# Mutating a minibinder against a Gilliamella DUF3168 protein

The site on this DUF3168 domain-containing protein from Gilliamella poses a problem of mixed chemistry. Aromatic and aliphatic side chains lie among lysines, so a binder must cover nonpolar surface while leaving charged groups paired or exposed to water. All structures and binding outcomes here are computed, and none comes from an assay.

Target sequence: MISDTYKSIKEWLISHDLLDGYTLQFLKWVEVKNTKTAKYIVIIPAGGGDANEALTRDFFRFVIISAINDSNIVAVNDRADEIRQSMLDDFQINNVISMTPISGITQSNTEEGRFVFEFTAQLIISR

Starting minibinder, 91 residues: PSEAARELERVLDRGDPYAALMFEVLRDAEPEVREAQIEHLTEDELDALYELLSGLSDEQLRELYDADPDFRAIVNGLAEVDPRYRFRFLN

Here is the predicted structure of the unmutated complex.
Amino acid sequence: MISDTYKSIKEWLISHDLLDGYTLQFLKWVEVKNTKTAKYIVIIPAGGGDANEALTRDFFRFVIISAINDSNIVAVNDRADEIRQSMLDDFQINNVISMTPISGITQSNTEEGRFVFEFTAQLIISR
Amino acid sequence: PSEAARELERVLDRGDPYAALMFEVLRDAEPEVREAQIEHLTEDELDALYELLSGLSDEQLRELYDADPDFRAIVNGLAEVDPRYRFRFLN
Repeated sequence: MISDTYKSIKEWLISHDLLDGYTLQFLKWVEVKNTKTAKYIVIIPAGGGDANEALTRDFFRFVIISAINDSNIVAVNDRADEIRQSMLDDFQINNVISMTPISGITQSNTEEGRFVFEFTAQLIISR
Repeated sequence: PSEAARELERVLDRGDPYAALMFEVLRDAEPEVREAQIEHLTEDELDALYELLSGLSDEQLRELYDADPDFRAIVNGLAEVDPRYRFRFLN
């Protein structure tokens, strides 16, 4: 079930030391009040449900968001790349039998001046 | 773990998967993040969480509220934005 997948993704991120300096969120990004220096990693479900009796295939957006007017956007981009590369190098955890990036990293901006770097990954999950 | 805590886990396992994930996200959040997340819940999301937690009996809800600080914080936060939670959980 998807709540177990969220715990596995969090465990995987922690095991690779990928959360340092970032606030992890799931489902949607919510900006914490009055914290212009906060950075976020947001894991957003992006469809799926192609299943047989044993497996599901689910897609997740991995969204890495800088501080407002961040002076070091390269470091934020590098974190997105590190997450993506770590997934290629270590693609399993618990009942998630495969994590595969299916896109490169794209860049956009928020209205308040945060940079956003994201990619989409496919997760194959055993029942 | 108490019987109420075990029943909460069963409710999360058998309930709407998206509502269960929302509950887990709130339970795992730091207080400031949780407050912000609750303030941004839609009416449909509040309905889904309410229905999910309605799988617990009134006795189980009271036991969890008294014993589990994270459960208590979630219920208090939800009651601030949705009166149904206040009537069900805080009286």

Each round mutates the template, meaning the best design so far. Initially, binder helix 2 lies against target Ile2, Tyr6, Phe26 and Leu27, while helices 3 and 4 meet the target loop bearing Lys28 and Val30.

## Round 1: P17R, D28Y and Q37R

With P17R, D28Y and Q37R in the binder, predicted affinity falls, and the variant cannot be placed reliably. In the template, Pro17 grazes target Ile2, Asp28 forms a salt bridge with target Lys10, and Gln37 rests on target Val30. Removing an acid and adding two arginines may suit this lysine-bearing surface poorly.

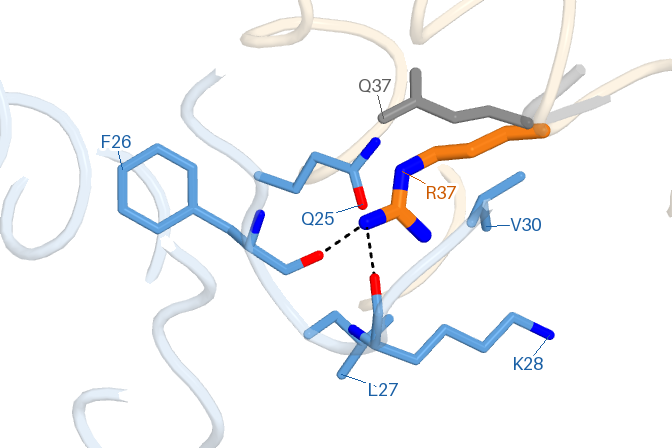
Q37R near target Gln25, Lys28 and Val30, with the old side chain in gray, the new one in orange and target residues in blue. Dashes in these pictures mark polar contacts in a single prediction; only those that persist from model to model count as bonds in the text.

## Round 2: L12Q, L21N and E45Y

The L12Q, L21N and E45Y variant is predicted to bind far worse, and its orientation is uncertain. Binder Leu12 only brushes target Met1, but Leu21 nestles among target Ile2, Ser3, Tyr6 and Leu27, and Glu45 pairs with target Lys28. A polar amide in that largely nonpolar cluster and the loss of a charge partner are both plausible costs.

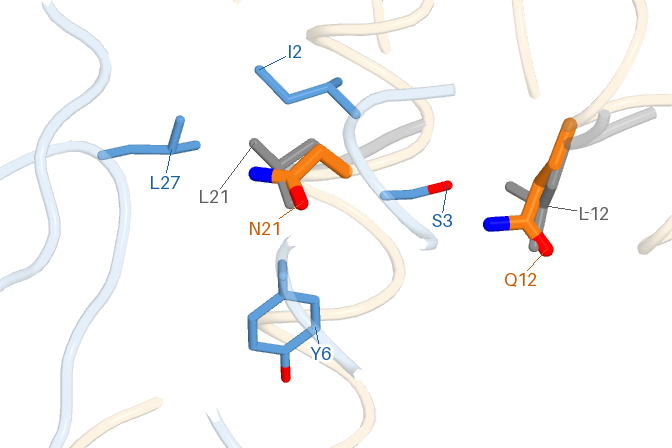
L21N and L12Q, laid onto the template's pose, with target Ile2, Ser3, Tyr6 and Leu27.

## Round 3: V33Q, H40L and E45Q

The complex with the V33Q, H40L and E45Q variant is modelled as much weaker than the template's, with no dependable geometry. Binder Val33 lies loosely by target Thr23, Gln25 and Val32, while His40 covers target Val30 and makes a backbone hydrogen bond with Lys28. Changing His40 while neutralizing Glu45 may loosen both holds on this target loop.

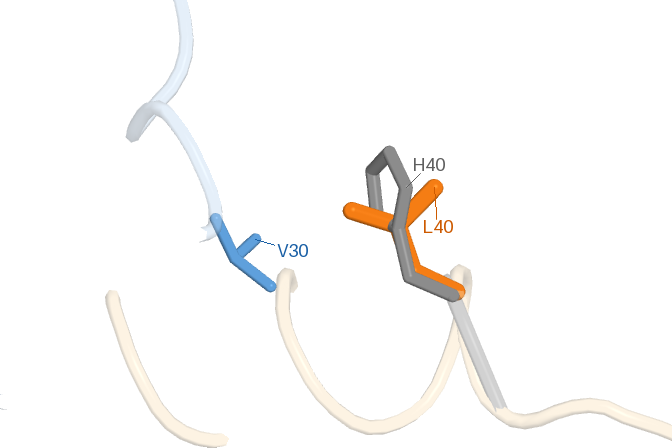
H40L, laid onto the template's pose, beside target Val30.

## Round 4: Y18W, E24L and V33S

Consider Y18W, E24L and V33S, which together improve predicted binding greatly. Binder Tyr18 meets only target Leu27, whereas the larger Trp18 also reaches Ile2 and Pro45. Leu24 gives up the glutamate's packing against target Tyr6 and its salt bridge with Lys7, lying lightly over both and Ser3. Ser33 replaces a loose valine contact with a hydrogen bond to target Gln25, and binder Leu21 draws away from target Ser3.

Wider nonpolar coverage and the new hydrogen bond could each help, but this round cannot separate them. The variant becomes the template.

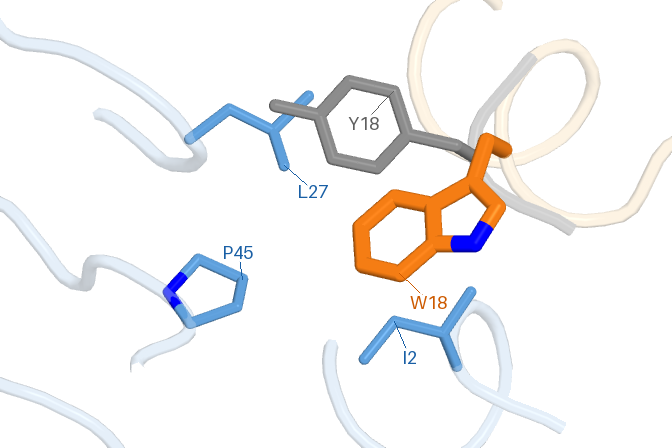
Y18W with target Ile2, Leu27 and Pro45.

## Round 5: L24E, H40N and E45T

Given L24E, H40N and E45T, the model expects sharply diminished binding. Binder Glu24 regains its salt bridge with target Lys7, and Asn40, like histidine, hydrogen-bonds to target Lys28 and covers Val30. Thr45, short and neutral, loses the salt bridge with Lys28 and finds no lasting replacement. The restored ion pair evidently cannot offset the other effects.

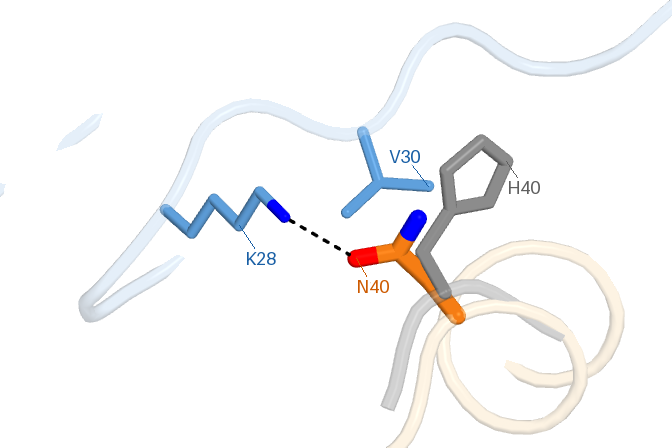
H40N with target Lys28 and Val30.

## Round 6: D28Q, H40P and E45W

When D28Q, H40P and E45W enter the template, predicted binding weakens severely, and no trustworthy pose emerges. The template's Asp28 both hydrogen-bonds to and leans on target Tyr6, besides pairing with Lys10. The variant removes the acids facing target Lys10 and Lys28, and proline may distort binder helix 3 where it meets Val30.

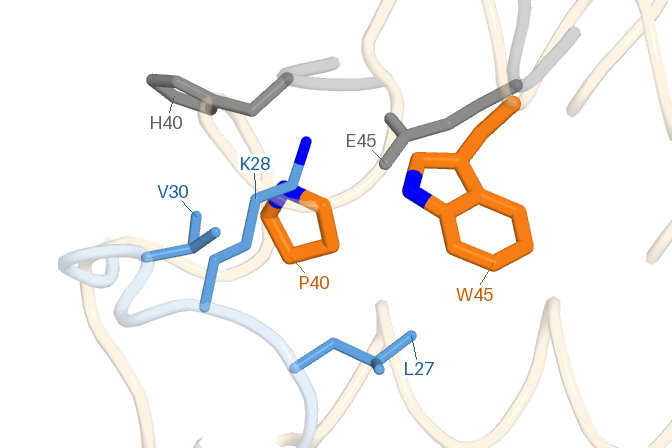
E45W and H40P, laid onto the template's pose, with target Leu27, Lys28 and Val30.

## Round 7: L24A, E32D and T42Y

Putting L24A, E32D and T42Y into the binder lowers predicted affinity. Ala24 still skims target Ser3 and Tyr6 but no longer reaches Lys7, while binder Asp28 settles against target Lys10. Binder positions 32 and 42 remain marginal to target Val32 and Lys28, respectively. Reduced coverage of the target helix is a possible but unisolated cause.

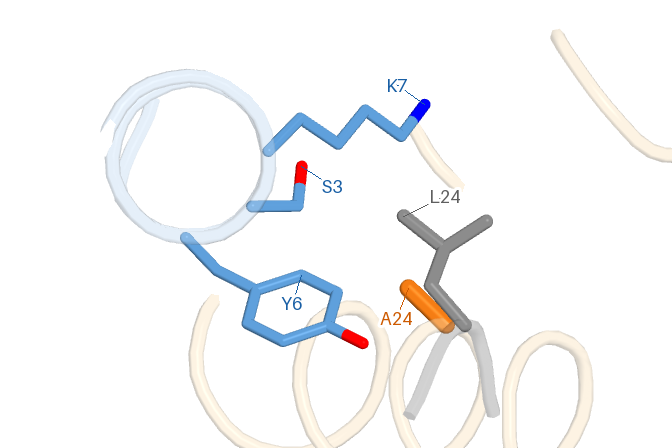
L24A with target Ser3, Tyr6 and Lys7.

## Round 8: L21K, D28Y and L41M

The L21K, D28Y and L41M variant is computed to bind much worse, and its placement is unresolved. Binder Leu41 is peripheral to target Lys28, but Leu21 sits among target Ile2, Tyr6, Phe26 and Leu27, where a charge would probably be costly to bury. Tyr28 also cannot supply the aspartate's salt bridge with target Lys10.

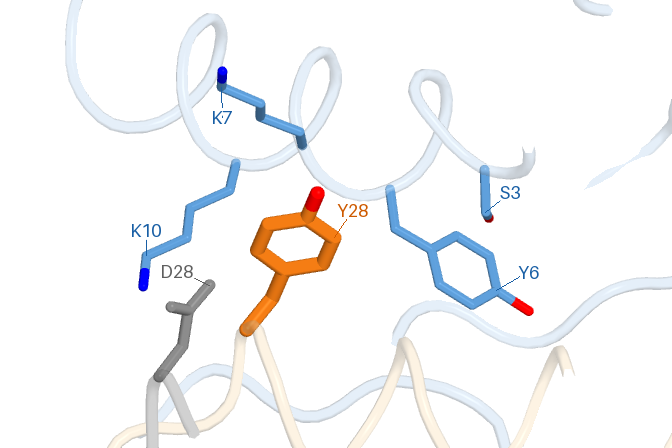
D28Y with target Ser3, Tyr6, Lys7 and Lys10.

## Round 9: L24F, H40G and L41G

The complex with the L24F, H40G and L41G variant is predicted to be far less tight than the template's. Binder Phe24 presses more closely than leucine on target Ser3 and Lys7. Gly40, however, loses the contact with target Val30 and the hydrogen bond with Lys28, which both glycines merely graze. Adjacent glycines may also destabilize the end of binder helix 3.

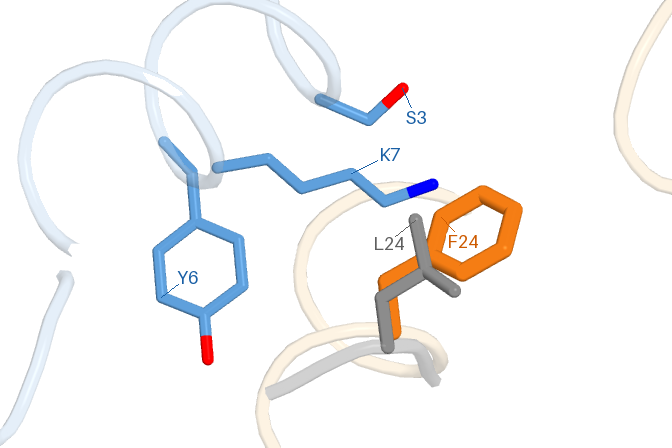
L24F with target Ser3, Tyr6 and Lys7.

## Round 10: A36L

Consider A36L, which worsens predicted binding greatly. Binder Ala36 fits against target Val32, and leucine extends the contact to Val30. Binder Leu24 also closes on target Ser3 and Tyr6, but binder Glu39 loses a salt bridge with target Lys33. The added bulk probably shifts helix 3 against the target loop, at a cost the extra packing cannot repay.

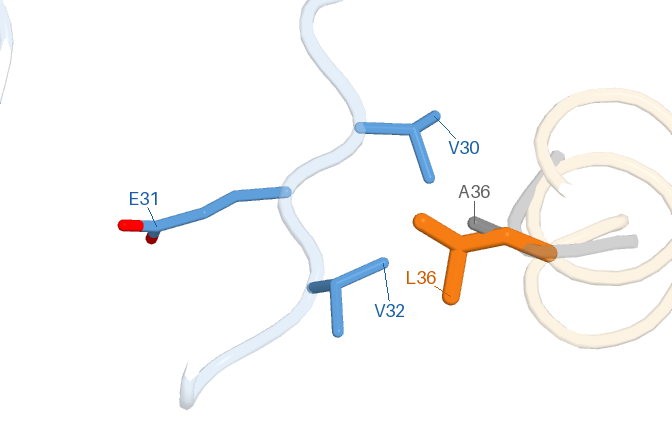
A36L with target Val30, Glu31 and Val32.

## Round 11: M22R, A36L and Q37Y

Given M22R, A36L and Q37Y, expected binding is heavily diminished. Binder Arg22, like methionine, just reaches target Leu27. Leu36 moves from target Val32 to Val30, which Tyr37 and His40 no longer cover. The binder's salt bridges from Glu39 to Lys33 and from Glu45 to Lys28 disappear, and its Asp13 nears the like-charged target Asp4. Crowding along helix 3 again seems likely.

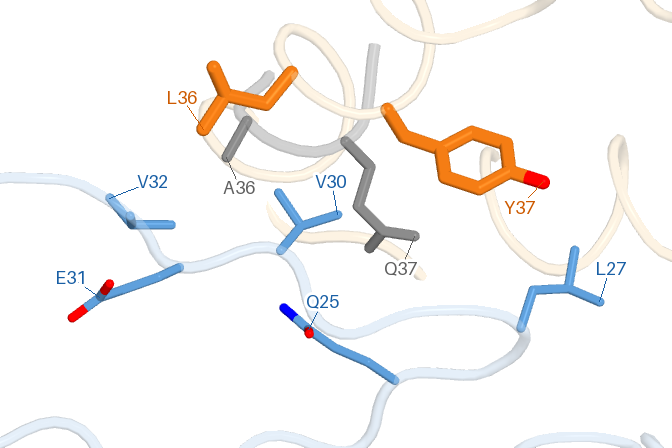
Q37Y and A36L with target Gln25, Leu27, Val30 and Val32.

## Round 12: L41Y

When L41Y is introduced into the template, modelled binding weakens. Leucine and tyrosine in this binder loop both make only glancing contact with target Lys28, so the contacts do not explain the decline.

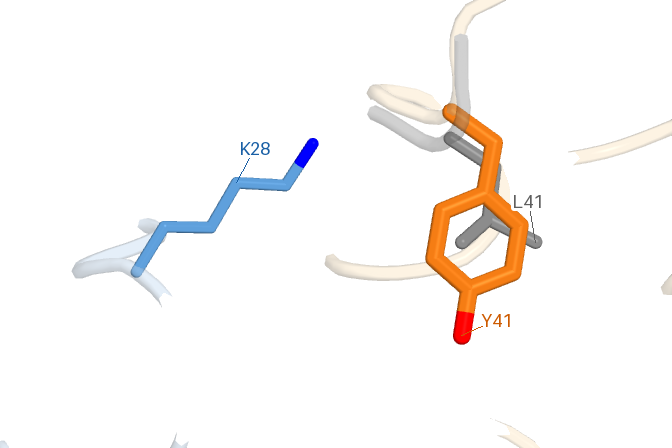
L41Y beside target Lys28.

## Round 13: V25T

With V25T in the binder, predicted affinity drops. Val25 sits snugly against target Tyr6 and Phe26, whereas threonine hardly meets them, although binder Leu24 moves onto target Tyr6 and Lys7. Threonine has nearly the shape of valine, so the likely cost is a hydroxyl replacing a methyl beside two aromatic rings.

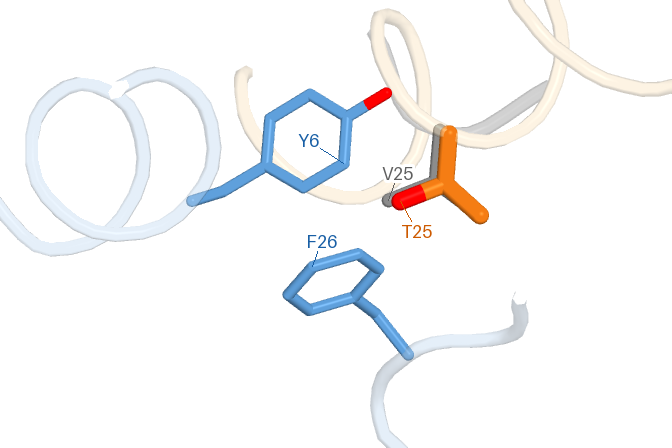
V25T with target Tyr6 and Phe26.

## Round 14: W18Y

The W18Y variant is predicted to bind about as well as the template. Binder Tyr18 keeps none of the tryptophan's steady contacts with target Ile2, Leu27 and Pro45. That packing therefore appears dispensable, which suggests that the gain in round 4 owes more to E24L, V33S or both. The template retains Trp18.

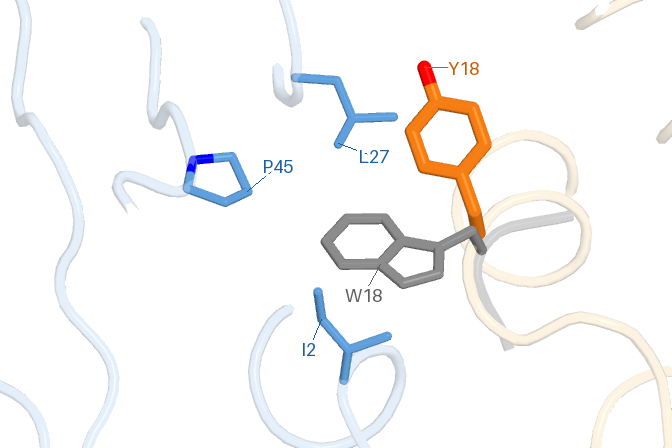
W18Y with target Ile2, Leu27 and Pro45.

## Round 15: Y50F

The complex with the Y50F variant is modelled as tighter than the template's. Neither residue, in binder helix 4, makes sustained contact with the target. Removing the hydroxyl might improve the binder's internal packing, but the contacts offer no explanation. Y50F joins the template.

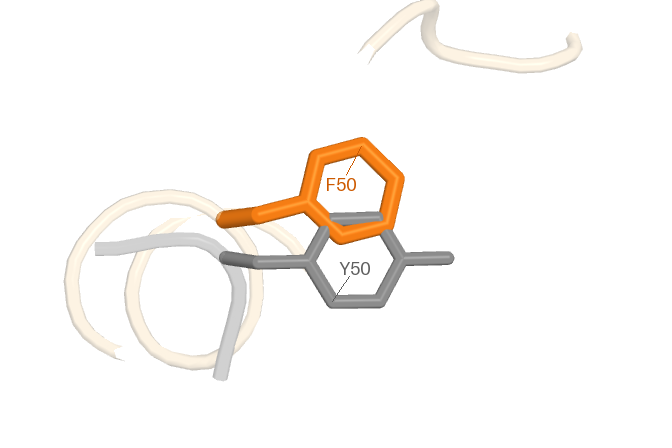
Y50F, with no target residue close enough to be drawn.

## Round 16: H40Y

Consider H40Y, which reduces predicted binding. Binder Tyr40 preserves the histidine's backbone hydrogen bond with target Lys28 and its contact with Val30. Elsewhere, binder Leu21 loses target Phe26, and binder Asp28 stops leaning on target Tyr6. The larger ring may nudge the whole binder out of its fit.

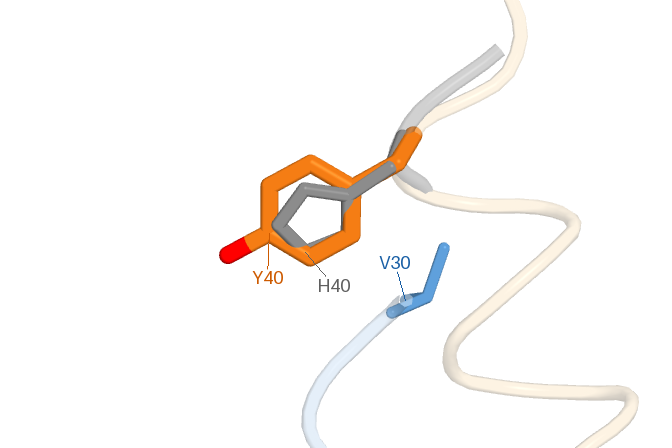
H40Y beside target Val30.

## Round 17: Q37N

Given Q37N, the model expects greatly diminished binding. Binder Asn37 still rests on target Val30, as glutamine does, but binder Leu21 parts from target Phe26. The shorter amide may alter how the binder sits, though these small contact changes hardly account for so large a loss.

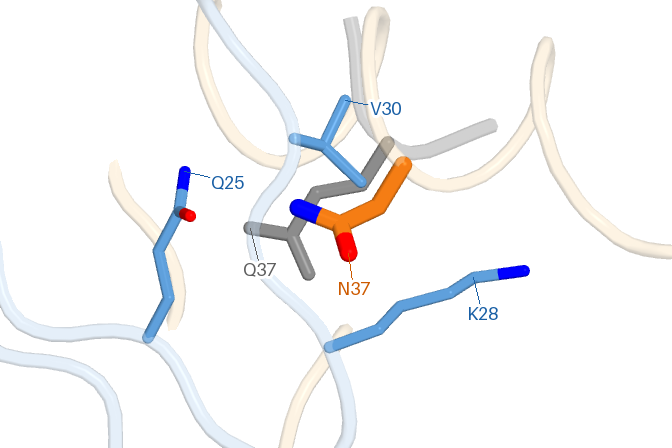
Q37N with target Gln25, Lys28 and Val30.

## The resulting design and what the target favors

The best design carries Y18W, E24L, V33S and Y50F. Its interface is modelled with confidence, and its predicted binding is far better than that of the starting design.

Final sequence: PSEAARELERVLDRGDPWAALMFLVLRDAEPESREAQIEHLTEDELDALFELLSGLSDEQLRELYDADPDFRAIVNGLAEVDPRYRFRFLN

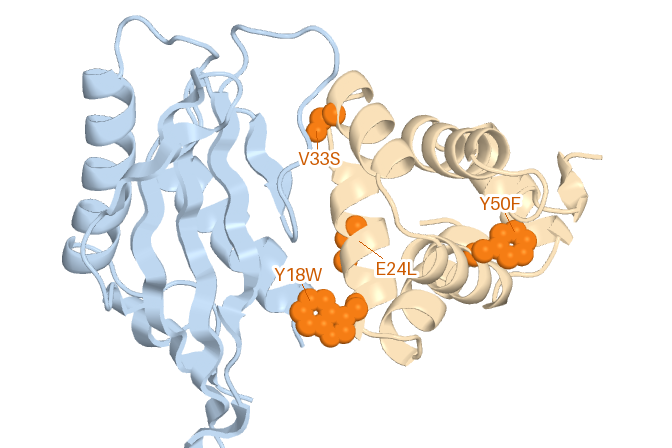
The final complex, with the target in pale blue, the binder in pale orange and side chains that differ from the start as orange spheres.

The predictions favor nonpolar side chains at binder positions 21 and 25, with leucine and valine covering the target patch of Ile2, Tyr6, Phe26 and Leu27. Acids flank this patch, Asp28 facing target Lys10 and Glu45 facing target Lys28. Every variant that alters Leu21 or either acid fares worse, though always with other mutations present.

Along the target loop, the predictions favor closely matched sizes: binder Ala36 against Val32, and binder Gln37 and His40 against Val30. Binder Leu24 over target Tyr6 and binder Ser33, hydrogen-bonded to target Gln25, are favored as a pair. Binder position 18 accepts tryptophan or tyrosine, while Leu41 and Phe50 are preferred for reasons the contacts leave open.

The changes to avoid, by these predictions, are polar groups in the nonpolar patch, loss of the flanking acids, extra bulk at binder positions 36 and 40, and a shorter amide at 37.